Side-chain swaps in a nanobody directed at TsaE

The target was the tRNA threonylcarbamoyladenosine biosynthesis protein TsaE from Salibacter: MSVDSTIKEDDLPGFVEETILPLRSDHNVFAFYGDLGAGKTTLIKEICHQLGIEKADVNSPTFALVNEYDNGKVYHFDFYRLEDETEAYDIGFEEYLDSGNLCLIEWPERIENLLPADTVKIVIQHCNFEERNYKVTGT

The starting nanobody, numbered sequentially rather than by an antibody scheme, was: QVQLQESGGGLVEAGGSLRLSCLGSGLVSSLYIMGWFRQAPGKEREFVASIFLKEGTANYADSVKGRFTISRDNAKNTVYLQMSSLKPEDTAVYYCAGRDYDDNKVWGQGTQVTVSS

Modelled complex:
Amino acid sequence: MSVDSTIKEDDLPGFVEETILPLRSDHNVFAFYGDLGAGKTTLIKEICHQLGIEKADVNSPTFALVNEYDNGKVYHFDFYRLEDETEAYDIGFEEYLDSGNLCLIEWPERIENLLPADTVKIVIQHCNFEERNYKVTGT
Amino acid sequence: QVQLQESGGGLVEAGGSLRLSCLGSGLVSSLYIMGWFRQAPGKEREFVASIFLKEGTANYADSVKGRFTISRDNAKNTVYLQMSSLKPEDTAVYYCAGRDYDDNKVWGQGTQVTVSS
Repeated sequence: MSVDSTIKEDDLPGFVEETILPLRSDHNVFAFYGDLGAGKTTLIKEICHQLGIEKADVNSPTFALVNEYDNGKVYHFDFYRLEDETEAYDIGFEEYLDSGNLCLIEWPERIENLLPADTVKIVIQHCNFEERNYKVTGT
Repeated sequence: QVQLQESGGGLVEAGGSLRLSCLGSGLVSSLYIMGWFRQAPGKEREFVASIFLKEGTANYADSVKGRFTISRDNAKNTVYLQMSSLKPEDTAVYYCAGRDYDDNKVWGQGTQVTVSS
């Protein structure tokens, strides 16, 4: 299944509940693509919120590369600053991917070769001040 | 740490023109998009126009397409809304807005535009 939807920001919670979260039944790795400011972290905050994690606790781990939420049941990665795939190996990225726990990955371009074949890929584009387009593939 | 200040509102006759300005101060480099919204009495705030500050791409509400033009002057940290062919239905408080890379919104205090027939 693939989805291509333009969503007003007020409708994002419904989109996450109806379209994104159900994919967790068959997928645990989600990769978020988009330019700086496209809304990757905003989408991740909403996903985490619907899993019971406070939005204020969700921040892009640009320097640390990974944050853990919900006692290690949710892993949030930000590879914006990654220069070499060996840095991902150094933090045990393959172990996170194999854990069965939810992996939410910002800036996956630097580790594209490491992504499982069944990774859910979400491309986010800002359309105007209030609307974003979401393209969901790999389902 | 970004502040937005609108100016240029006022009373204008139908068919007339008006230019609104939005001056940014503080950490204005954190914004990637700015825009204009308006709110008429008893109505919800509605989108008017936006502009991506780096590439200059503009978007407009259908109700203002062809009549309003948004532009920016990055050297002056200012965004403009040129309004032409004004109608009484354009009467509203116009708000400048910006959105930073963390997706936080910042709003100006608003400027009144009144279009008389």

All structures and binding effects described here were predicted by computation, not measured in a laboratory.

The first design put arginine in place of Tyr101 in the binder's CDR3, and predicted engagement of the target waned. The tyrosine had rested against the target's Leu36, whereas arginine only grazed Leu36 and Gly37. Although the binder's Asn59 gained a hydrogen bond to the backbone of target Cys127, a flexible, charged chain was probably a poorer partner for leucine than an aromatic ring. The starting sequence remained the baseline.

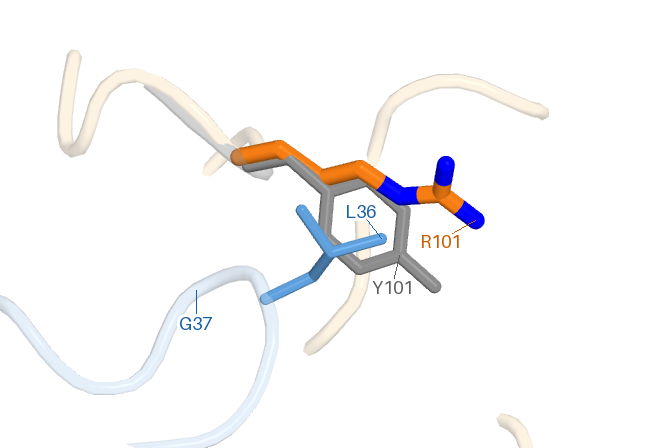
Arginine in place of Tyr101 near target Leu36 and Gly37, with the old side chain gray, the new one orange and target residues blue. Each close-up shows one of several predicted models, with close polar atoms joined by dashes; a bond that most other predictions lack is treated as absent in the text.

With aspartate in place of Gly98 in CDR3, predicted affinity turned out about the same. Both residues only brushed the target's Phe129. Elsewhere, gains and losses apparently balanced: the binder's Lys105 found a salt bridge to target Glu130, for example, while its Tyr32 lost hydrogen bonds to Gly37 and His126. The swap was not kept.

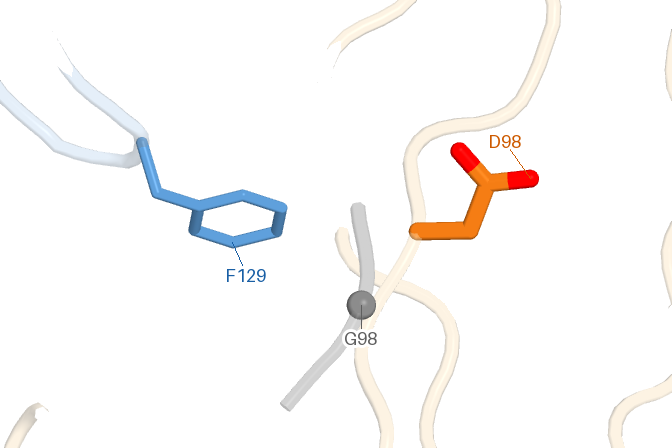
Aspartate in place of Gly98, with target Phe129.

The next design carried valine in place of Phe52 in CDR2 and tyrosine in place of Asp103 in CDR3; modelled affinity fell far below the baseline. No reliable binding arrangement emerged. Phe52 had lain against the target's His126, and Asp103 had formed a hydrogen bond with Thr42 and a salt bridge with Arg132. Losing either the ring or the negative charge could have been responsible.

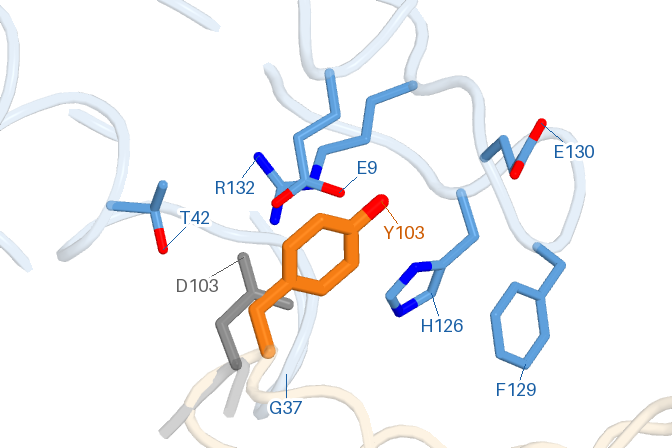
Tyrosine in place of Asp103, with target Glu9, Gly37, Thr42, His126, Phe129, Glu130 and Arg132.

Arginine in place of Ile33 in CDR1 made a far worse predicted binder than the baseline. Isoleucine had nestled against the target's Asn128 and Phe129, and the variant could not be placed with confidence. A long, charged side chain probably fitted badly where a compact hydrocarbon had met the target's ring.

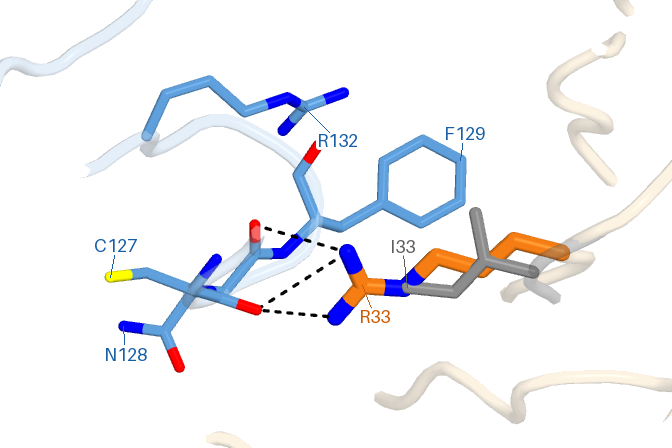
Arginine in place of Ile33, with target Cys127, Asn128, Phe129 and Arg132.

With phenylalanine in place of Tyr32 in CDR1 and proline in place of Ala58 in CDR2, computed engagement intensified. Phenylalanine preserved the contacts with the target's Gly37 and His126 but gave up the tyrosine's hydrogen bonds to both, so those bonds appeared dispensable. Position 58 had no lasting contact with the target before or after, although proline may have stiffened the local backbone. Neither swap could be credited alone, and both entered the new baseline.

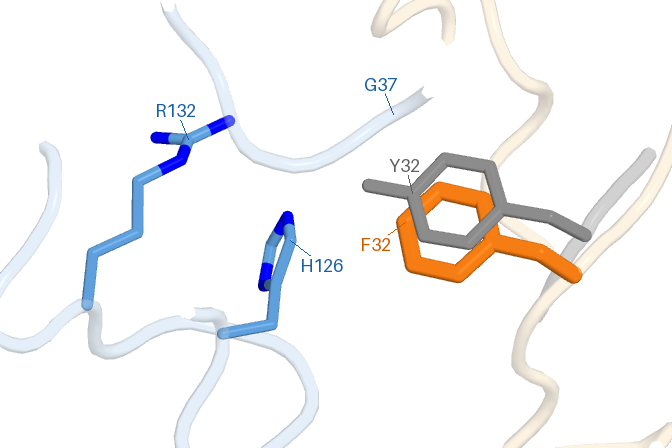
Phenylalanine in place of Tyr32, with target Gly37, His126 and Arg132.

Following the swap to histidine in place of Phe52, predicted affinity was far lower. In the baseline, the phenylalanine leaned on the target's His126 and Cys127; histidine held no stable contact. The binder's Ser50 also lost a hydrogen bond that it made in the baseline to the backbone of target Phe129. A smaller, more polar ring seemed unable to cover this patch.

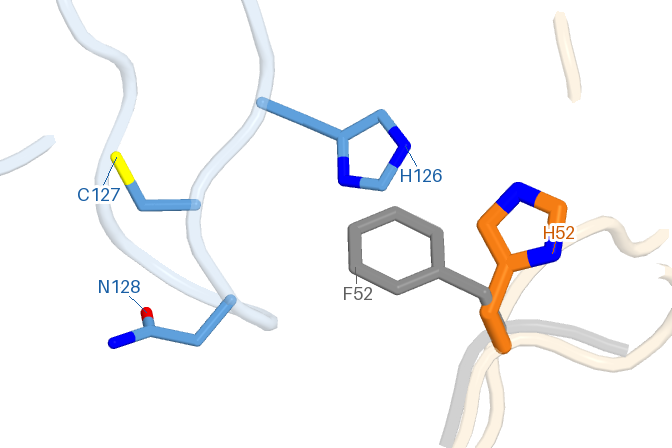
Histidine in place of Phe52, with target His126, Cys127 and Asn128.

Another design combined glutamine in place of Phe32 with asparagine in place of Lys105 in CDR3; expected affinity decreased sharply. Glutamine still met the target's Gly37 but not His126. Asparagine lacked the lysine's salt bridge to Glu9 and scarcely reached Phe129, against which the lysine had lain. The binder also shifted on the target and lost the Ser50 hydrogen bond, so the damage could not be traced to one swap.

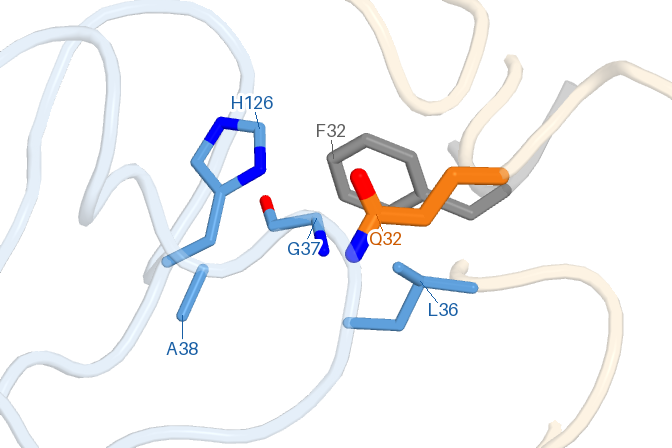
Glutamine in place of Phe32, with target Leu36, Gly37, Ala38 and His126.

Tyrosine in place of Phe32, together with proline in place of Gly98, gave a far worse predicted binder. No trustworthy arrangement was found for comparison with the old contacts of Phe32 on the target's Gly37 and His126. Since tyrosine had been accommodated in the starting design, suspicion fell on proline, which restricts a backbone that glycine leaves free, but its effect was not isolated.

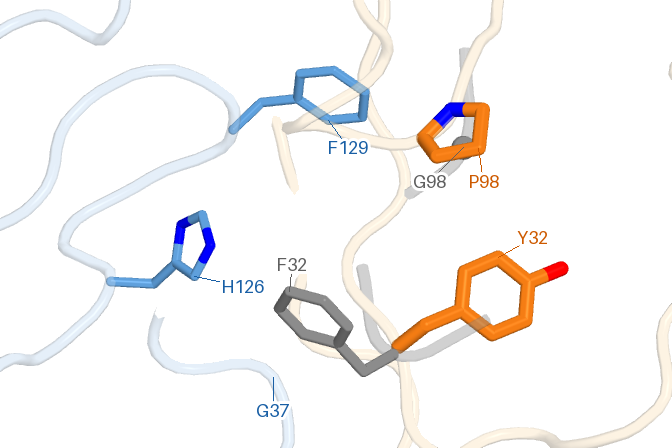
Tyrosine in place of Phe32 and proline in place of Gly98, laid onto the earlier design's pose, with target Gly37, His126 and Phe129.

With leucine in place of Asn59 in CDR2, modelled engagement waned greatly. Leucine kept the contact with the target's Asn128 but could not reproduce the asparagine's hydrogen bond to the Cys127 backbone. The binder's Ser50 also lost both its hydrogen bond and its close contact with Phe129, suggesting that the bulky, branched hydrocarbon disturbed the fit nearby.

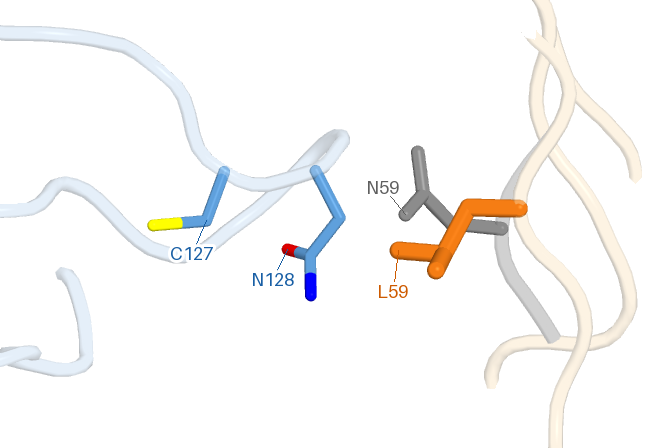
Leucine in place of Asn59, with target Cys127 and Asn128.

Lysine in place of Ile33 and alanine in place of Gly98 left predicted affinity far lower. Once again the complex could not be modelled reliably. The result echoed that of arginine at position 33, consistent with a positive charge being unwelcome beside the target's Asn128 and Phe129, though the alanine may have contributed.

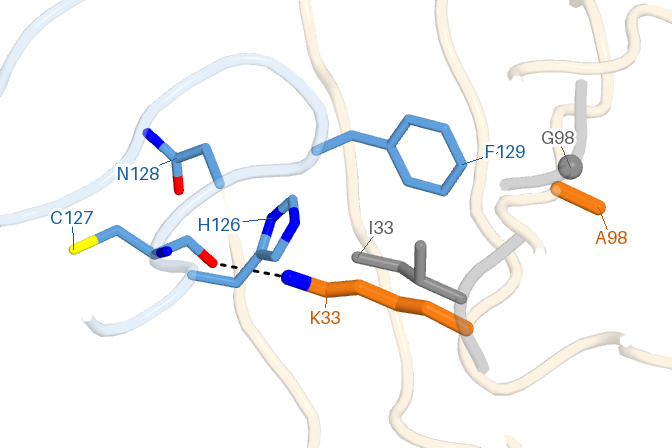
Lysine in place of Ile33 and alanine in place of Gly98, with target His126, Cys127, Asn128 and Phe129.

The following design had alanine in place of Asn59; computed affinity increased relative to the baseline. Like leucine, alanine touched the target's Asn128 and gave up the hydrogen bond to Cys127, so loss of that bond alone could not explain the leucine result. Here Ser50 kept its contacts, and the binder's framework residue Phe47 gained one with target Glu130. A small side chain probably let the surfaces settle together. This design became the baseline.

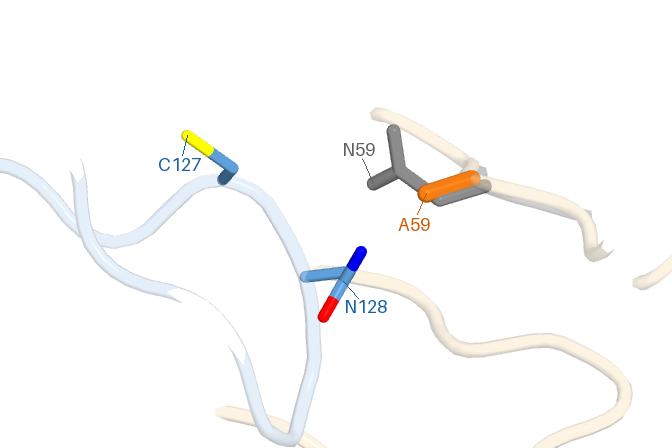
Alanine in place of Asn59, with target Cys127 and Asn128.

Lysine in place of Gly98 yielded a worse predicted binder. It skimmed the target's Phe129 just as glycine had, while the binder's Phe47 lost its contact with Glu130. The long side chain added no useful interaction, and the contacts did not make clear why it cost more than aspartate had.

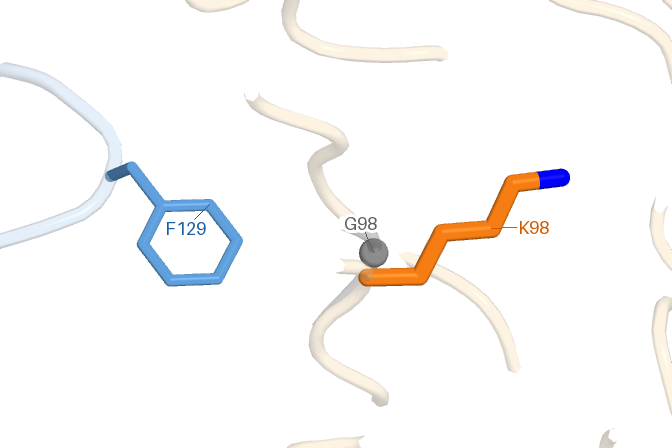
Lysine in place of Gly98, with target Phe129.

With leucine in place of Phe32, predicted engagement intensified. Leucine stayed against the target's Gly37 but let go of His126, so the contacts alone did not explain the gain. Glycine has no side chain and leaves its backbone exposed, and a smaller nonpolar residue may have sat against it more comfortably than a rigid ring. Leucine was carried into the baseline.

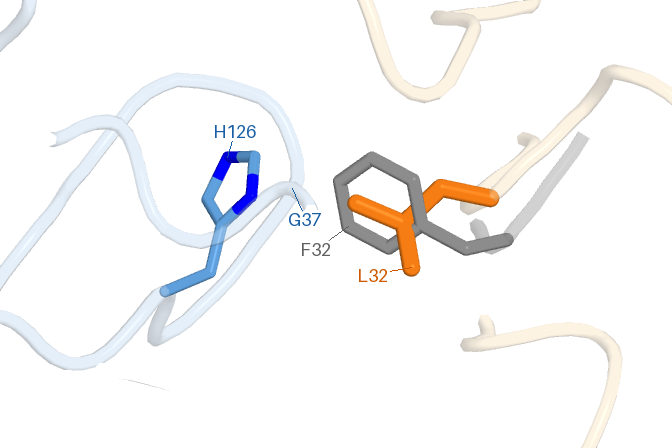
Leucine in place of Phe32, with target Gly37 and His126.

After swaps to valine in place of Ser50 in CDR2 and glutamine in place of Tyr101, modelled affinity turned out far lower. Valine, lacking a hydroxyl, lost the hydrogen bond to the backbone of target Phe129 and only brushed that residue and Asn128. Glutamine gave up the tyrosine's contact with Leu36 and merely grazed Gly37. Surrounding contacts were reshuffled, with the binder's Leu32 leaving Gly37 and Ile33 moving from Asn128 to His126. Either swap could have caused the decline.

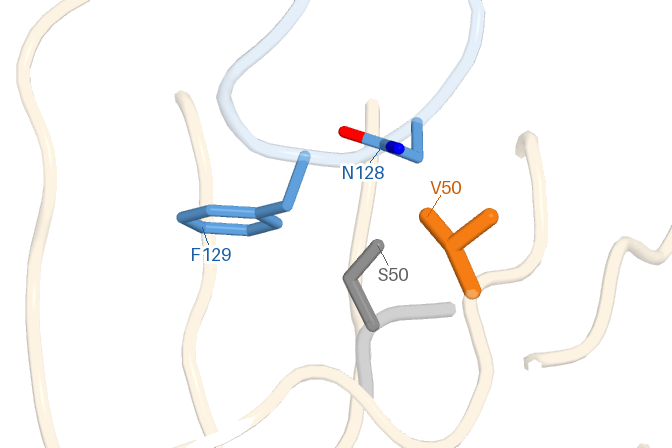
Valine in place of Ser50, with target Asn128 and Phe129.

A further design paired asparagine in place of Leu32 with phenylalanine in place of Gly98; expected affinity decreased. Asparagine traded the leucine's nonpolar contact with target Gly37 for a hydrogen bond to its backbone, while phenylalanine, despite its size, hardly met Phe129. The contact with target Glu130 passed from the binder's Phe47 to Phe37. The new hydrogen bond did not offset whatever the pair of swaps cost.

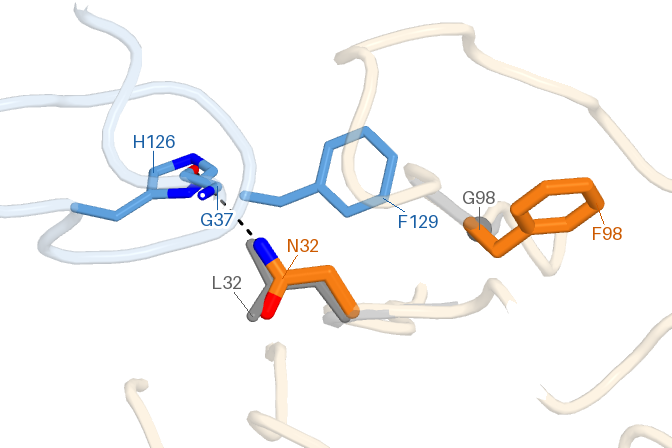
Asparagine in place of Leu32 and phenylalanine in place of Gly98, with target Gly37, His126 and Phe129.

Tyrosine in place of Lys105 made a far worse predicted binder than the baseline. It still lay against the target's Phe129, and it replaced the salt bridge to Glu9 with a hydrogen bond and close contact. However, the binder's Asp103 now sat near the like charge of Glu9, and Phe47 again ceded Glu130 to Phe37. The bulky ring may have forced an unfavorable rearrangement.

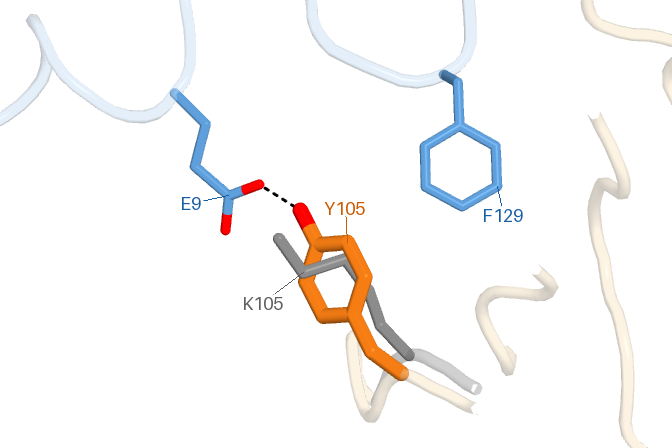
Tyrosine in place of Lys105, with target Glu9 and Phe129.

With aspartate in place of Lys105, computed engagement persisted essentially unchanged. Aspartate kept the contact with the target's Phe129 but set a negative charge near Glu9, where there had been a salt bridge. The binder's Arg99 gained a hydrogen bond and close contact with target His126, perhaps in compensation, while Ala59 lost touch with Asn128. The lysine's salt bridge thus seemed replaceable, which favored bulk as the explanation for the tyrosine result. The swap was not adopted.

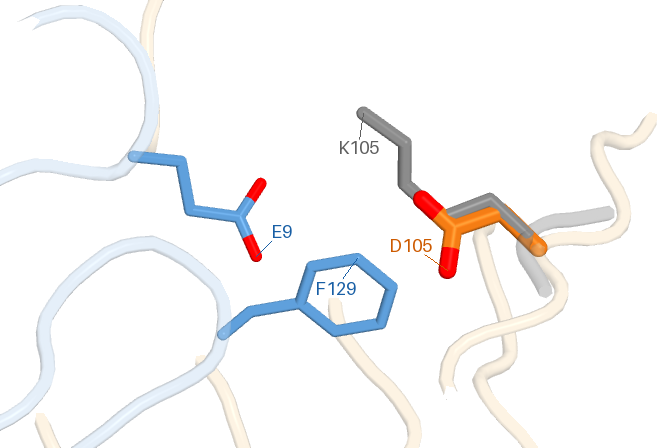
Aspartate in place of Lys105, with target Glu9 and Phe129.

The best design overall carried leucine in place of Tyr32, proline in place of Ala58 and alanine in place of Asn59. It was predicted to bind far better than the starting nanobody, with a confidently modelled interface.

Its sequence was: QVQLQESGGGLVEAGGSLRLSCLGSGLVSSLLIMGWFRQAPGKEREFVASIFLKEGTPAYADSVKGRFTISRDNAKNTVYLQMSSLKPEDTAVYYCAGRDYDDNKVWGQGTQVTVSS

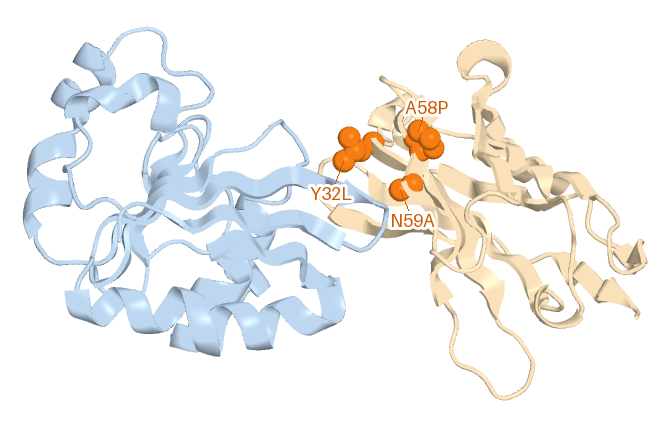
The whole final complex, with the target pale blue, the binder pale orange and the side chains that differ from the start as orange spheres.

Taken together, the predictions favored a binder that surrounded the target's loop residue Phe129 with Ile33, Phe37, Phe47, Ala97 and the long chains of Arg99 and Lys105, while Ser50 and Arg99 hydrogen-bonded to its backbone. Around that center, they favored phenylalanine at binder position 52 against His126 and Cys127, a small residue at 59 against Asn128, a medium-sized nonpolar residue at 32 against Gly37, and tyrosine at 101 against Leu36. Arg99 paired with the target's Glu9, and Asp103 with Thr42 and Arg132, although neither binder residue was changed on its own. Position 105 accepted either lysine or aspartate, and nothing tried at 98 improved on glycine.

The predictions argued against long, positively charged side chains at binder positions 33, 98 and 101, histidine at 52, and bulky replacements at 59 and 105. Polar amides at 32 and valine at 50 also fared poorly, though only alongside other swaps. Overall, a close fit around Phe129 appeared to matter more than added hydrogen bonds elsewhere.